# A nanobody against a bacterial RNA 2',3'-cyclic phosphodiesterase

The surface this nanobody covers on its target, a bacterial RNA 2',3'-cyclic phosphodiesterase, is built from beta strands and neighboring loops. The strands offer phenylalanine rings and other hydrophobic groups interspersed with arginines, while one loop mixes glutamates with more arginine.

Target sequence: MEELIRTFIAVEISKSVRDQISRLEQHLRKEGAKVGWVRPENLHLTLKFLGNVQSVRIEDVVGATQDAVQGIKPFALFFSGLGAFPSLKRPRVIWIGVEEGAVSLGRIQKELEEKLFQRGFAREEREFSPHLTIGRVKSQKGIGGLVSKLEKTQFESEKMRVEQIVVMRSDLKPTGAVYTPLGVCQLV

Starting nanobody (VHH), 125 residues: QVQLQESGGGTVQPGGSLKLSCSAAPEIIKYVEEMGWFRQAPGQEREFVAGILWNSGITYYADSVKGRFTISRDNAMNAVYLQMNSVKAEDTAVYYCAADLIPSMSTLADDYDYWGQGTQVTVSS

The predicted pose of the binder on its target:
């Protein structure tokens, strides 16, 4: 039987931006709300979640990703603004928005959808909305302090360069997710 | 404040069939990335039954129900269904609908953001 690999395609976050976000998470954590904050080493910007992929198909995913970035040069990425799904007033997923680089990310994501579809992978029907997830709210009890802090906090990252897109393996464990690169696709 | 609403629970004989439904409120559905069913028998922890990635329709199942239960979705009705066939006594539980705002194909209850109130399924001869 072929192994199924939980697979996604993402932009890795630079160390300096990870450090900035780690400090932001520490600041937000002081409000005492029950939140599963993303560990800095697990921060990433997801372009496409594929779910369970047969191991023999991973080279197709990497090949489609290489094709999707063809002709897209390295670009700057700048994160700004705190948000939440479904809203800041009743947050469940806390994220940081993208300012500079959103157009380039959208172009890559559109090409990923097309190249993967040509190889038999399902399309995402929703419009792509780039964001960097930093936490998942575990309880609405006592959330008021965090909500107030999210509304008042102004966050802007340093700029980083996007030079590669990574096909990632995800292993979900009780102690947290473990991500392993399956392929690296360079922008040139 | 009800974000997910289950229906279709009841009593069924061993070997029989039952279909559960869950509707999602319009205000959350545009953020939902996956939906699933969990169940809880008396004295036990809530356990994963089946899940579906909302946009792609890819499904996944607990080993204990694979081949007997089918999860499906209706995007127009903002609904998911659990078709339970060949039910067994151990399927007796409260069944909960759940929604996840992050696409991970998670089987962990802690990764689901919204929960229904639950619907009782009783397998009784």
């Amino acid at each position: 039987m072929e192994e199924l690999i939980r697979t996604f395609i993402a932009v890795e976050i630079s160390k300096s931006v990870r450090d900035q976000i780690s400090r932001l998470e520490q600041h937000l954590r002081k409000e005492g709300a029950k939140v599963g904050w993303v560990r800095p080493e697990n921060l990433h910007l997801t372009l496409k979640f594929l779910g369970n992929v047969q191991s023999v198909r991973i080279e197709d995913v990497v090949g489609a990703t290489q094709d999707a970035v063809q002709g897209i040069k390295p670009f700057a990425l700048f994160f700004s603004g705190l948000g939440a799904f479904p809203s800041l007033k009743r947050p469940r997923v806390i994220w940081i928005g993208v300012e500079e680089g959103a157009v380039s990310l959208g172009r890559i994501q559109k090409e990923l959808e097309e190249k993967l579809f040509q190889r038999g992978f399902a399309r995402e029907e929703r419009e792509f909305s780039p964001h960097l997830t930093i936490g998942r709210v575990k309880s609405q009890k006592g959330i008021g302090g965090l909500v107030s802090k999210l509304e008042k906090t102004q966050f802007e990252s340093e700029k980083m360069r996007v030079e590669q897109i990574v096909v990632m393996r995800s292993d979900l464990k009780p102690t947290g997710a473990v991500y392993t690169p399956l392929g690296v696709c360079q922008l040139v | 404040q009800v974000q997910l609403q289950e229906s279709g629970g009841g009593t069924v004989q061993p070997g029989g069939s039952l279909k559960l439904s869950c509707s999602a409120a319009p205000e959350i559905i545009k953020y939902v990335e996956e939906m699933g069913w969990f169940r809880q028998a008396p004295g036990q922890e809530r356990e994963f039954v089946a899940g579906i990635l909302w946009n792609s329709g890819i499904t996944y199942y607990a080993d204990s129900v694979k081949g007997r239960f089918t999860i499906s979705r209706d995007n127009a009705m903002n609904a998911v269904y659990l078709q339970m066939n060949s039910v067994k006594a151990e399927d007796t539980a409260v069944y909960y609908c759940a929604a996840d705002l992050i696409p991970s194909m998670s089987t962990l209850a802690d990764d689901y953001d919204y929960w229904g109130q639950g619907t009782q399924v009783t397998v009784s001869s």

Residues are numbered sequentially along each chain, not by an antibody scheme. Each step makes one change to the parent, meaning the best design so far. All structures and outcomes here are computed predictions, and none has been tested in the lab.

## CDR3 and the patch around target F49

The first step is P103W, and with it the complex is predicted to form far less readily. In the parent, this CDR3 proline rests against target F49. With tryptophan, the binder has no reliably modelled position on the target, so there are no new contacts to read. A plausible explanation is that the double ring needs more room than the site offers.

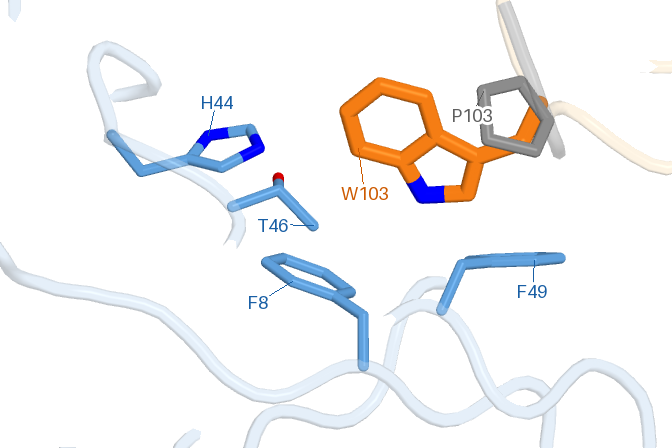
P103W beside target F8, H44, T46 and F49, with the old side chain in gray, the new one in orange and target residues in blue. Only one of the repeated predictions is pictured each time, with dashes for its possible hydrogen bonds; some don't hold up in repeat predictions, and the text doesn't count them.

If the binder takes on M105G, its engagement with the target will likely be severely impaired. The methionine, also in CDR3, lies across target F49, G51 and N52, whereas the glycine variant cannot be placed with confidence. Removing the side chain presumably gives up that packing and may also loosen the loop. The parent keeps M105.

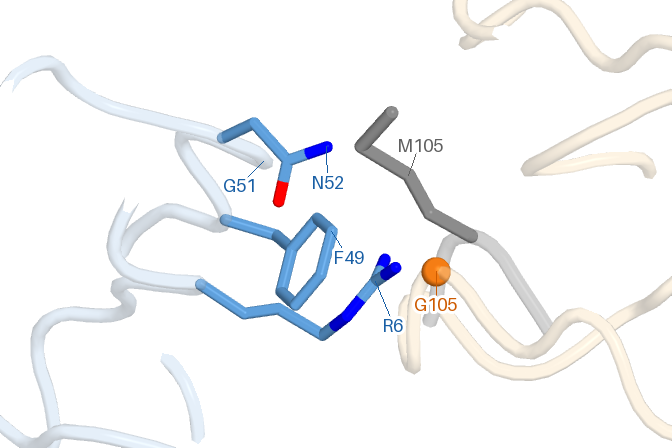
M105G with target R6, F49, G51 and N52.

## CDR1, between target F85 and R126

Y31S is expected to weaken the complex. The parent's tyrosine sits against target F85 and P86 and forms a hydrogen bond to the P86 backbone. With serine, the binding arrangement becomes uncertain. Serine retains a hydroxyl, but it lacks the ring and is probably too short to reach the same partner.

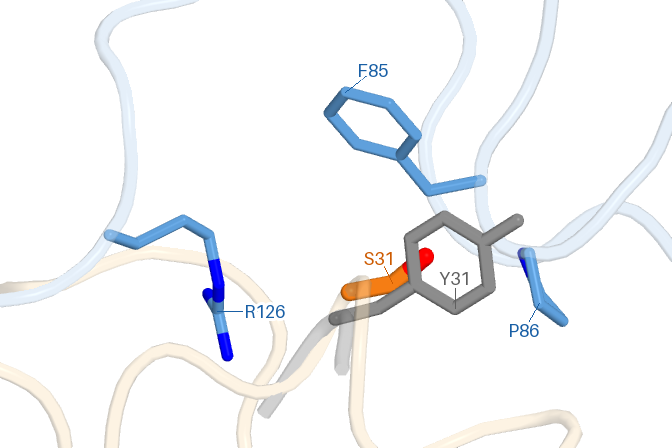
Y31S with target F85, P86 and R126.

The V32I mutant should bind about as well as the parent, according to the prediction. Valine and isoleucine both make a backbone hydrogen bond to target R126. Such a bond depends little on the side chain, which may be why the extra carbon brings nothing. The change is not carried forward.

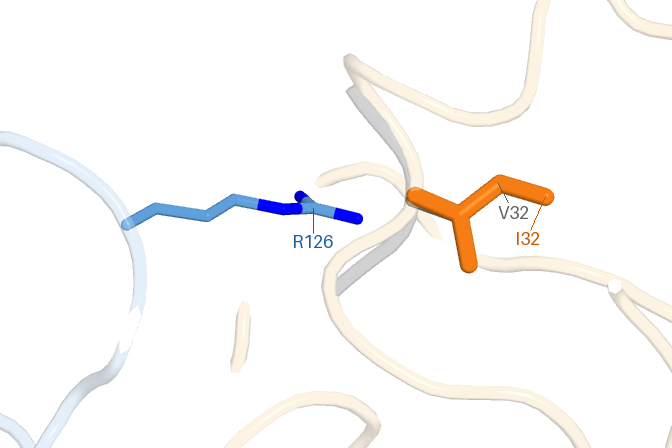
V32I next to target R126.

Introduced into the binder, K30N leaves the predicted affinity about where it was. The backbone hydrogen bond from this position to target R126 survives. Elsewhere, binder framework residue R73 gains a salt bridge with target E125, while binder Y31 loses its hydrogen bond to target P86. These shifts may offset each other, or both may be minor. K30 stays.

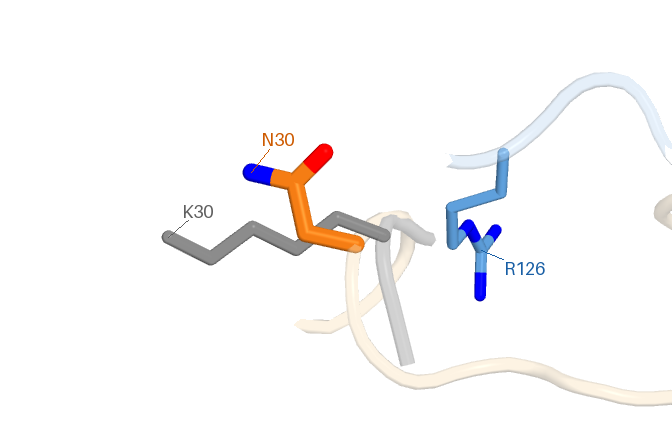
K30N next to target R126.

The binder bearing Y31N is predicted to underperform the parent. Asparagine still touches target F85, but the tyrosine's packing and hydrogen bond with P86 are gone. Taken with the serine result, this suggests that a small polar group cannot replace a ring broad enough to span F85 and P86.

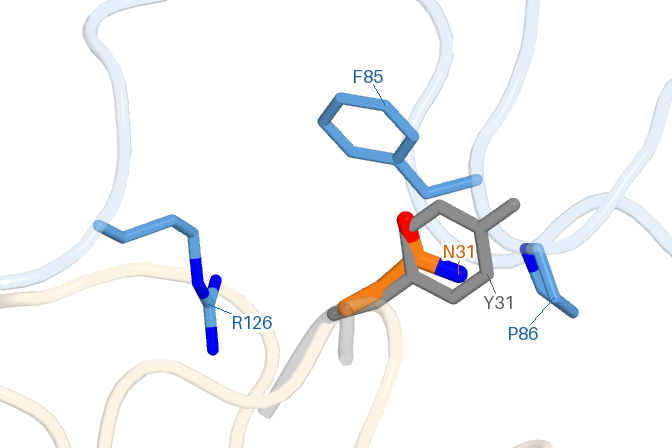
Y31N with target F85, P86 and R126.

With I29Q, the complex is expected to form about as readily as before. The isoleucine has a backbone hydrogen bond to target R126, whereas the glutamine only grazes that residue, and binder N55 also stops packing against it. These particular contacts seem to contribute little. The starting design remains the parent.

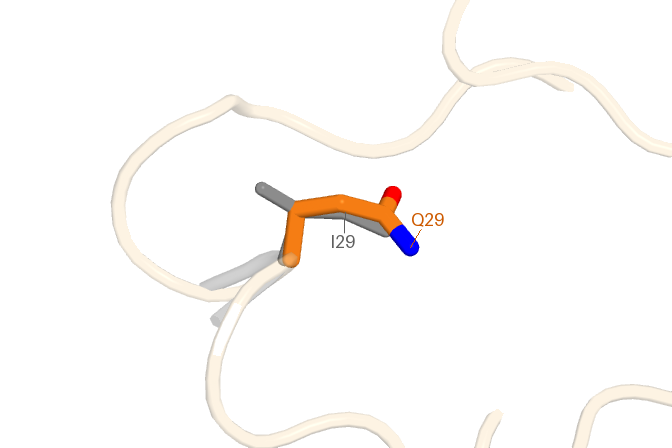
I29Q, with no target residue near enough to be drawn.

## CDR3 among target R6, F49, R136 and L172

If the binder takes on M105L, its engagement is predicted to suffer. Methionine's fit over target F49, G51 and N52 gives way to a complex that cannot be modelled with confidence. Leucine is similarly sized and also hydrophobic, so the likely problem is shape: its forked end may not lie where a slender, flexible chain can.

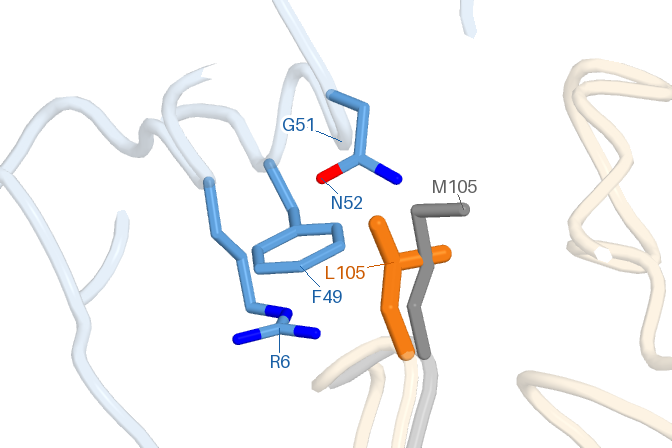
M105L with target R6, F49, G51 and N52.

P103A is expected to leave the strength of the complex essentially unchanged. Alanine contacts target F49 as proline does. Binder N55 adds a hydrogen bond to target R126, and binder M105 now leans on target R6, with no clear net benefit. Proline's rigid ring thus appears dispensable, though the change is not kept.

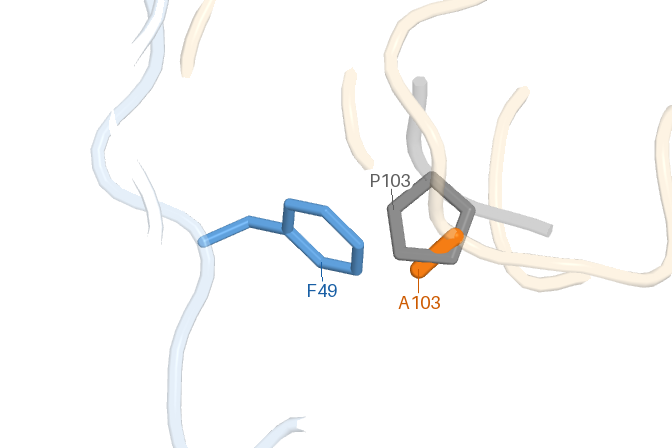
P103A next to target F49.

The S104L mutant is predicted to bind far less avidly than the parent. The serine makes a backbone hydrogen bond to target R6, and the leucine variant has no dependable placement. A backbone contact alone does not explain so large a drop. One possibility is that an oily side chain is a poor neighbor for the charged group of nearby target R136.

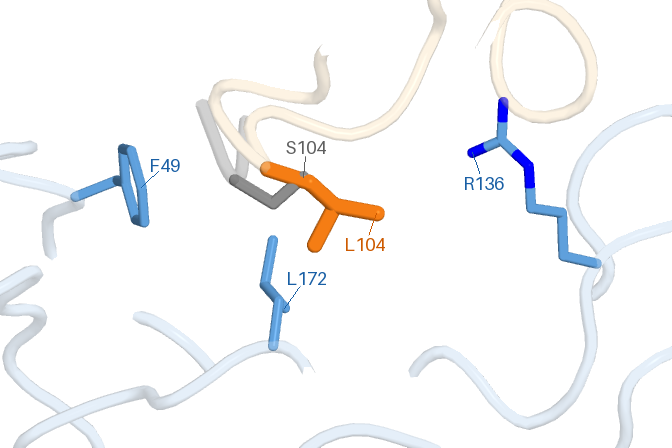
S104L with target F49, R136 and L172.

Introduced into the binder, S106I badly compromises the computed affinity. The serine only brushes target L172, and how the isoleucine variant would sit is unclear, so the contacts offer little explanation. A bulky side chain that branches next to the backbone might crowd the interface or disturb the shape of CDR3.

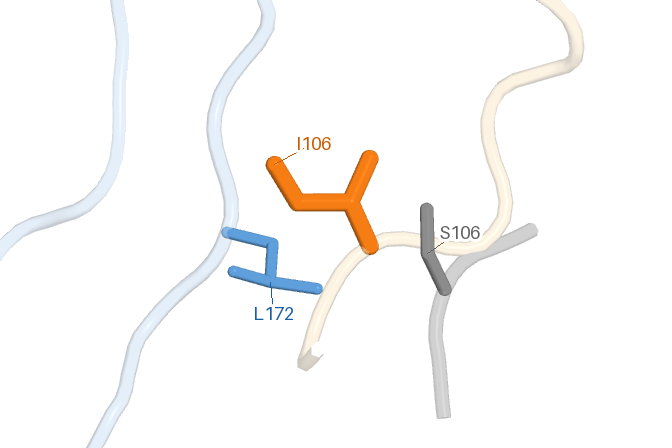
S106I laid onto the parent's pose, next to target L172.

The binder bearing M105I is predicted to fall far short of the parent. Once again, replacing the methionine that covers target F49, G51 and N52 leaves no trustworthy model of the complex. Glycine, leucine and isoleucine all lose ground here, suggesting that the patch needs a side chain that is both long and unbranched.

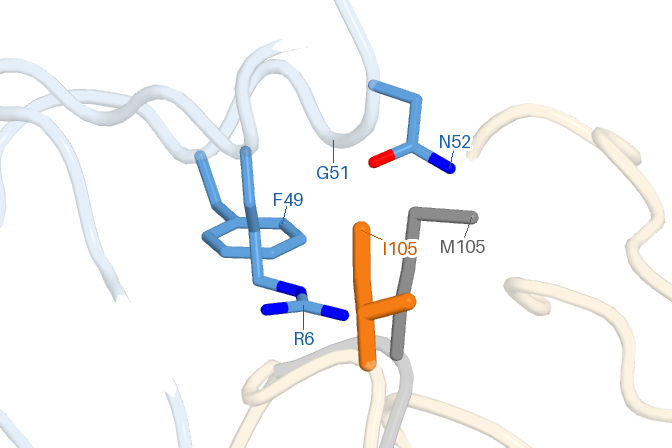
M105I laid onto the parent's pose, with target R6, F49, G51 and N52.

With S104R, the modelled complex forms about as readily as the parent's. The backbone hydrogen bond to target R6 remains, but the new positive charge sits close to target R136. Binder D110 loses its backbone hydrogen bond to target K138, while binder R73 gains a salt bridge with target E125, which may compensate. Since arginine is tolerated, size alone is unlikely to explain the leucine result at this position. The parent is still the starting design.

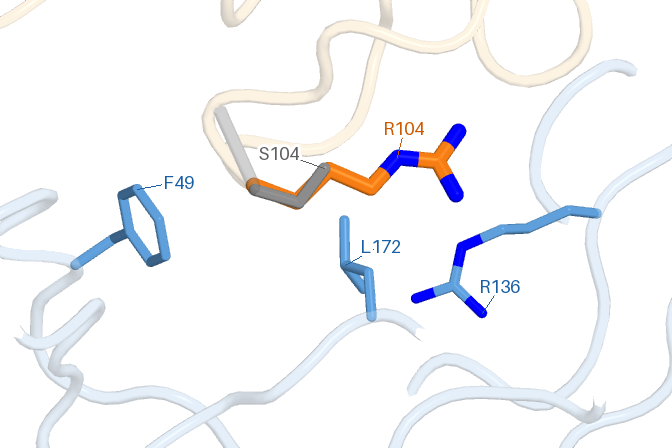
S104R with target F49, R136 and L172.

If the binder takes on P103L, its engagement is predicted to be enhanced, and this variant becomes the parent. Leucine, like proline, packs against target F49. It may fill the space more fully than proline or alanine while avoiding the bulk of tryptophan. Elsewhere, binder E33 no longer sits near the like charge of target E124, and binder R73 pairs with target E125. That salt bridge also appears with K30N and S104R, neither of which helps, so it is unlikely to account for the gain by itself.

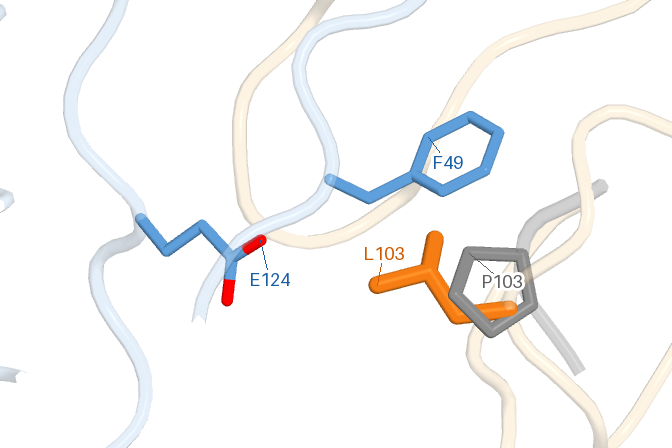
P103L with target F49 and E124.

S104D, made on top of P103L, is expected to strengthen the complex, and it too is carried forward. Aspartate keeps the backbone hydrogen bond to target R6 and adds a salt bridge with target R136, although binder L53 loses contact with target F49. Charge pairing is the likely source of the gain. It fits the other results at this position, where polar serine and arginine are tolerated, nonpolar leucine is not, and only the acid improves the prediction.

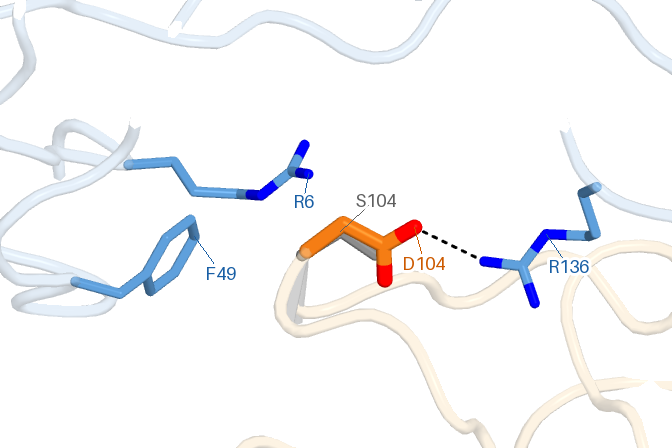
S104D with target R6, F49 and R136.

## CDR2 and the target's E124 to R126 loop

The N55Y mutant is predicted to bind more avidly than the P103L/S104D parent, and the change is kept. In that parent, the CDR2 asparagine rests on target R126 and shares a backbone-to-backbone hydrogen bond with target E125. Tyrosine gives up that bond and packs against both E124 and R126, while binder V32 loses its backbone hydrogen bond to R126. An aromatic ring can lie along the carbon stretches of charged side chains, and this broader contact probably outweighs the lost bonds.

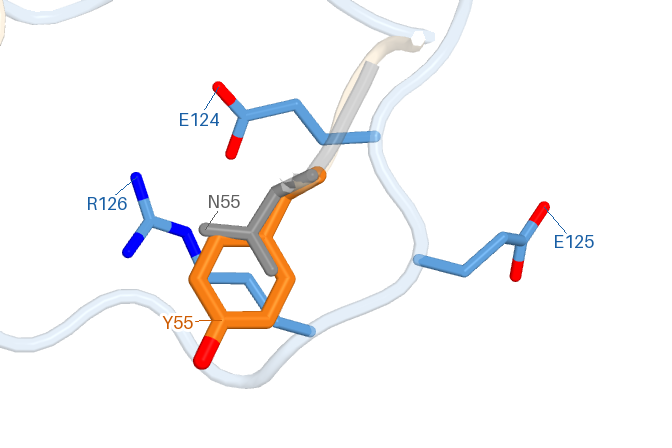
N55Y with target E124, E125 and R126.

## The whole interface

The best design overall is N55Y/P103L/S104D. It is predicted to bind far better than the starting nanobody, and its interface is modelled with confidence.

Final sequence: QVQLQESGGGTVQPGGSLKLSCSAAPEIIKYVEEMGWFRQAPGQEREFVAGILWYSGITYYADSVKGRFTISRDNAMNAVYLQMNSVKAEDTAVYYCAADLILDMSTLADDYDYWGQGTQVTVSS

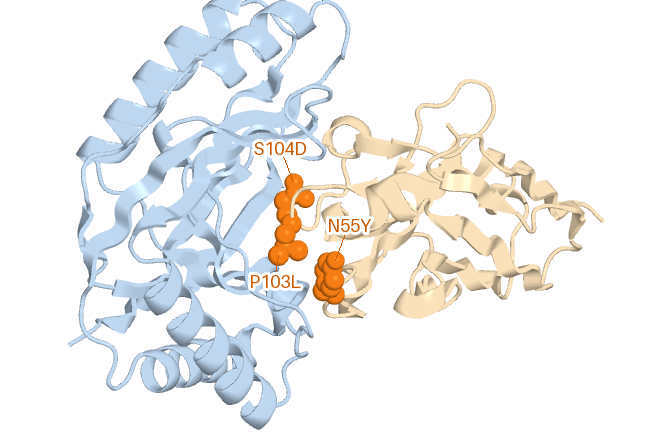
The final complex, with the target in pale blue, the binder in pale orange and the side chains changed by N55Y/P103L/S104D as orange spheres.

The predictions favor a binder whose CDR3 combines well-fitted hydrophobic side chains with acidic ones. Binder L103 and M105 cover target F49, with a medium-sized aliphatic residue preferred at 103 and methionine preferred over every alternative tried at 105. Binder L101 and I102 meet target V93, and binder L108 meets target L172. Binder D100, D104, D111 and D113 form salt bridges with target R136, although among these only position 104 is tested by a change.

Outside CDR3, the predictions favor tyrosine at binder position 31, against target F85 and P86, and at 55, against target E124 and R126. Binder E33 supplies a salt bridge to the same arginine. Positions 29, 30 and 32, which start out making backbone contacts, tolerate the changes tried but gain nothing from them.

The binder choices that the predictions disfavor are a small polar residue at 31, tryptophan at 103, leucine at 104, glycine or a branched side chain at 105, and isoleucine at 106. Added hydrophobic bulk appears to help only where its shape fits, and beside target R136 the favored addition is a negative charge.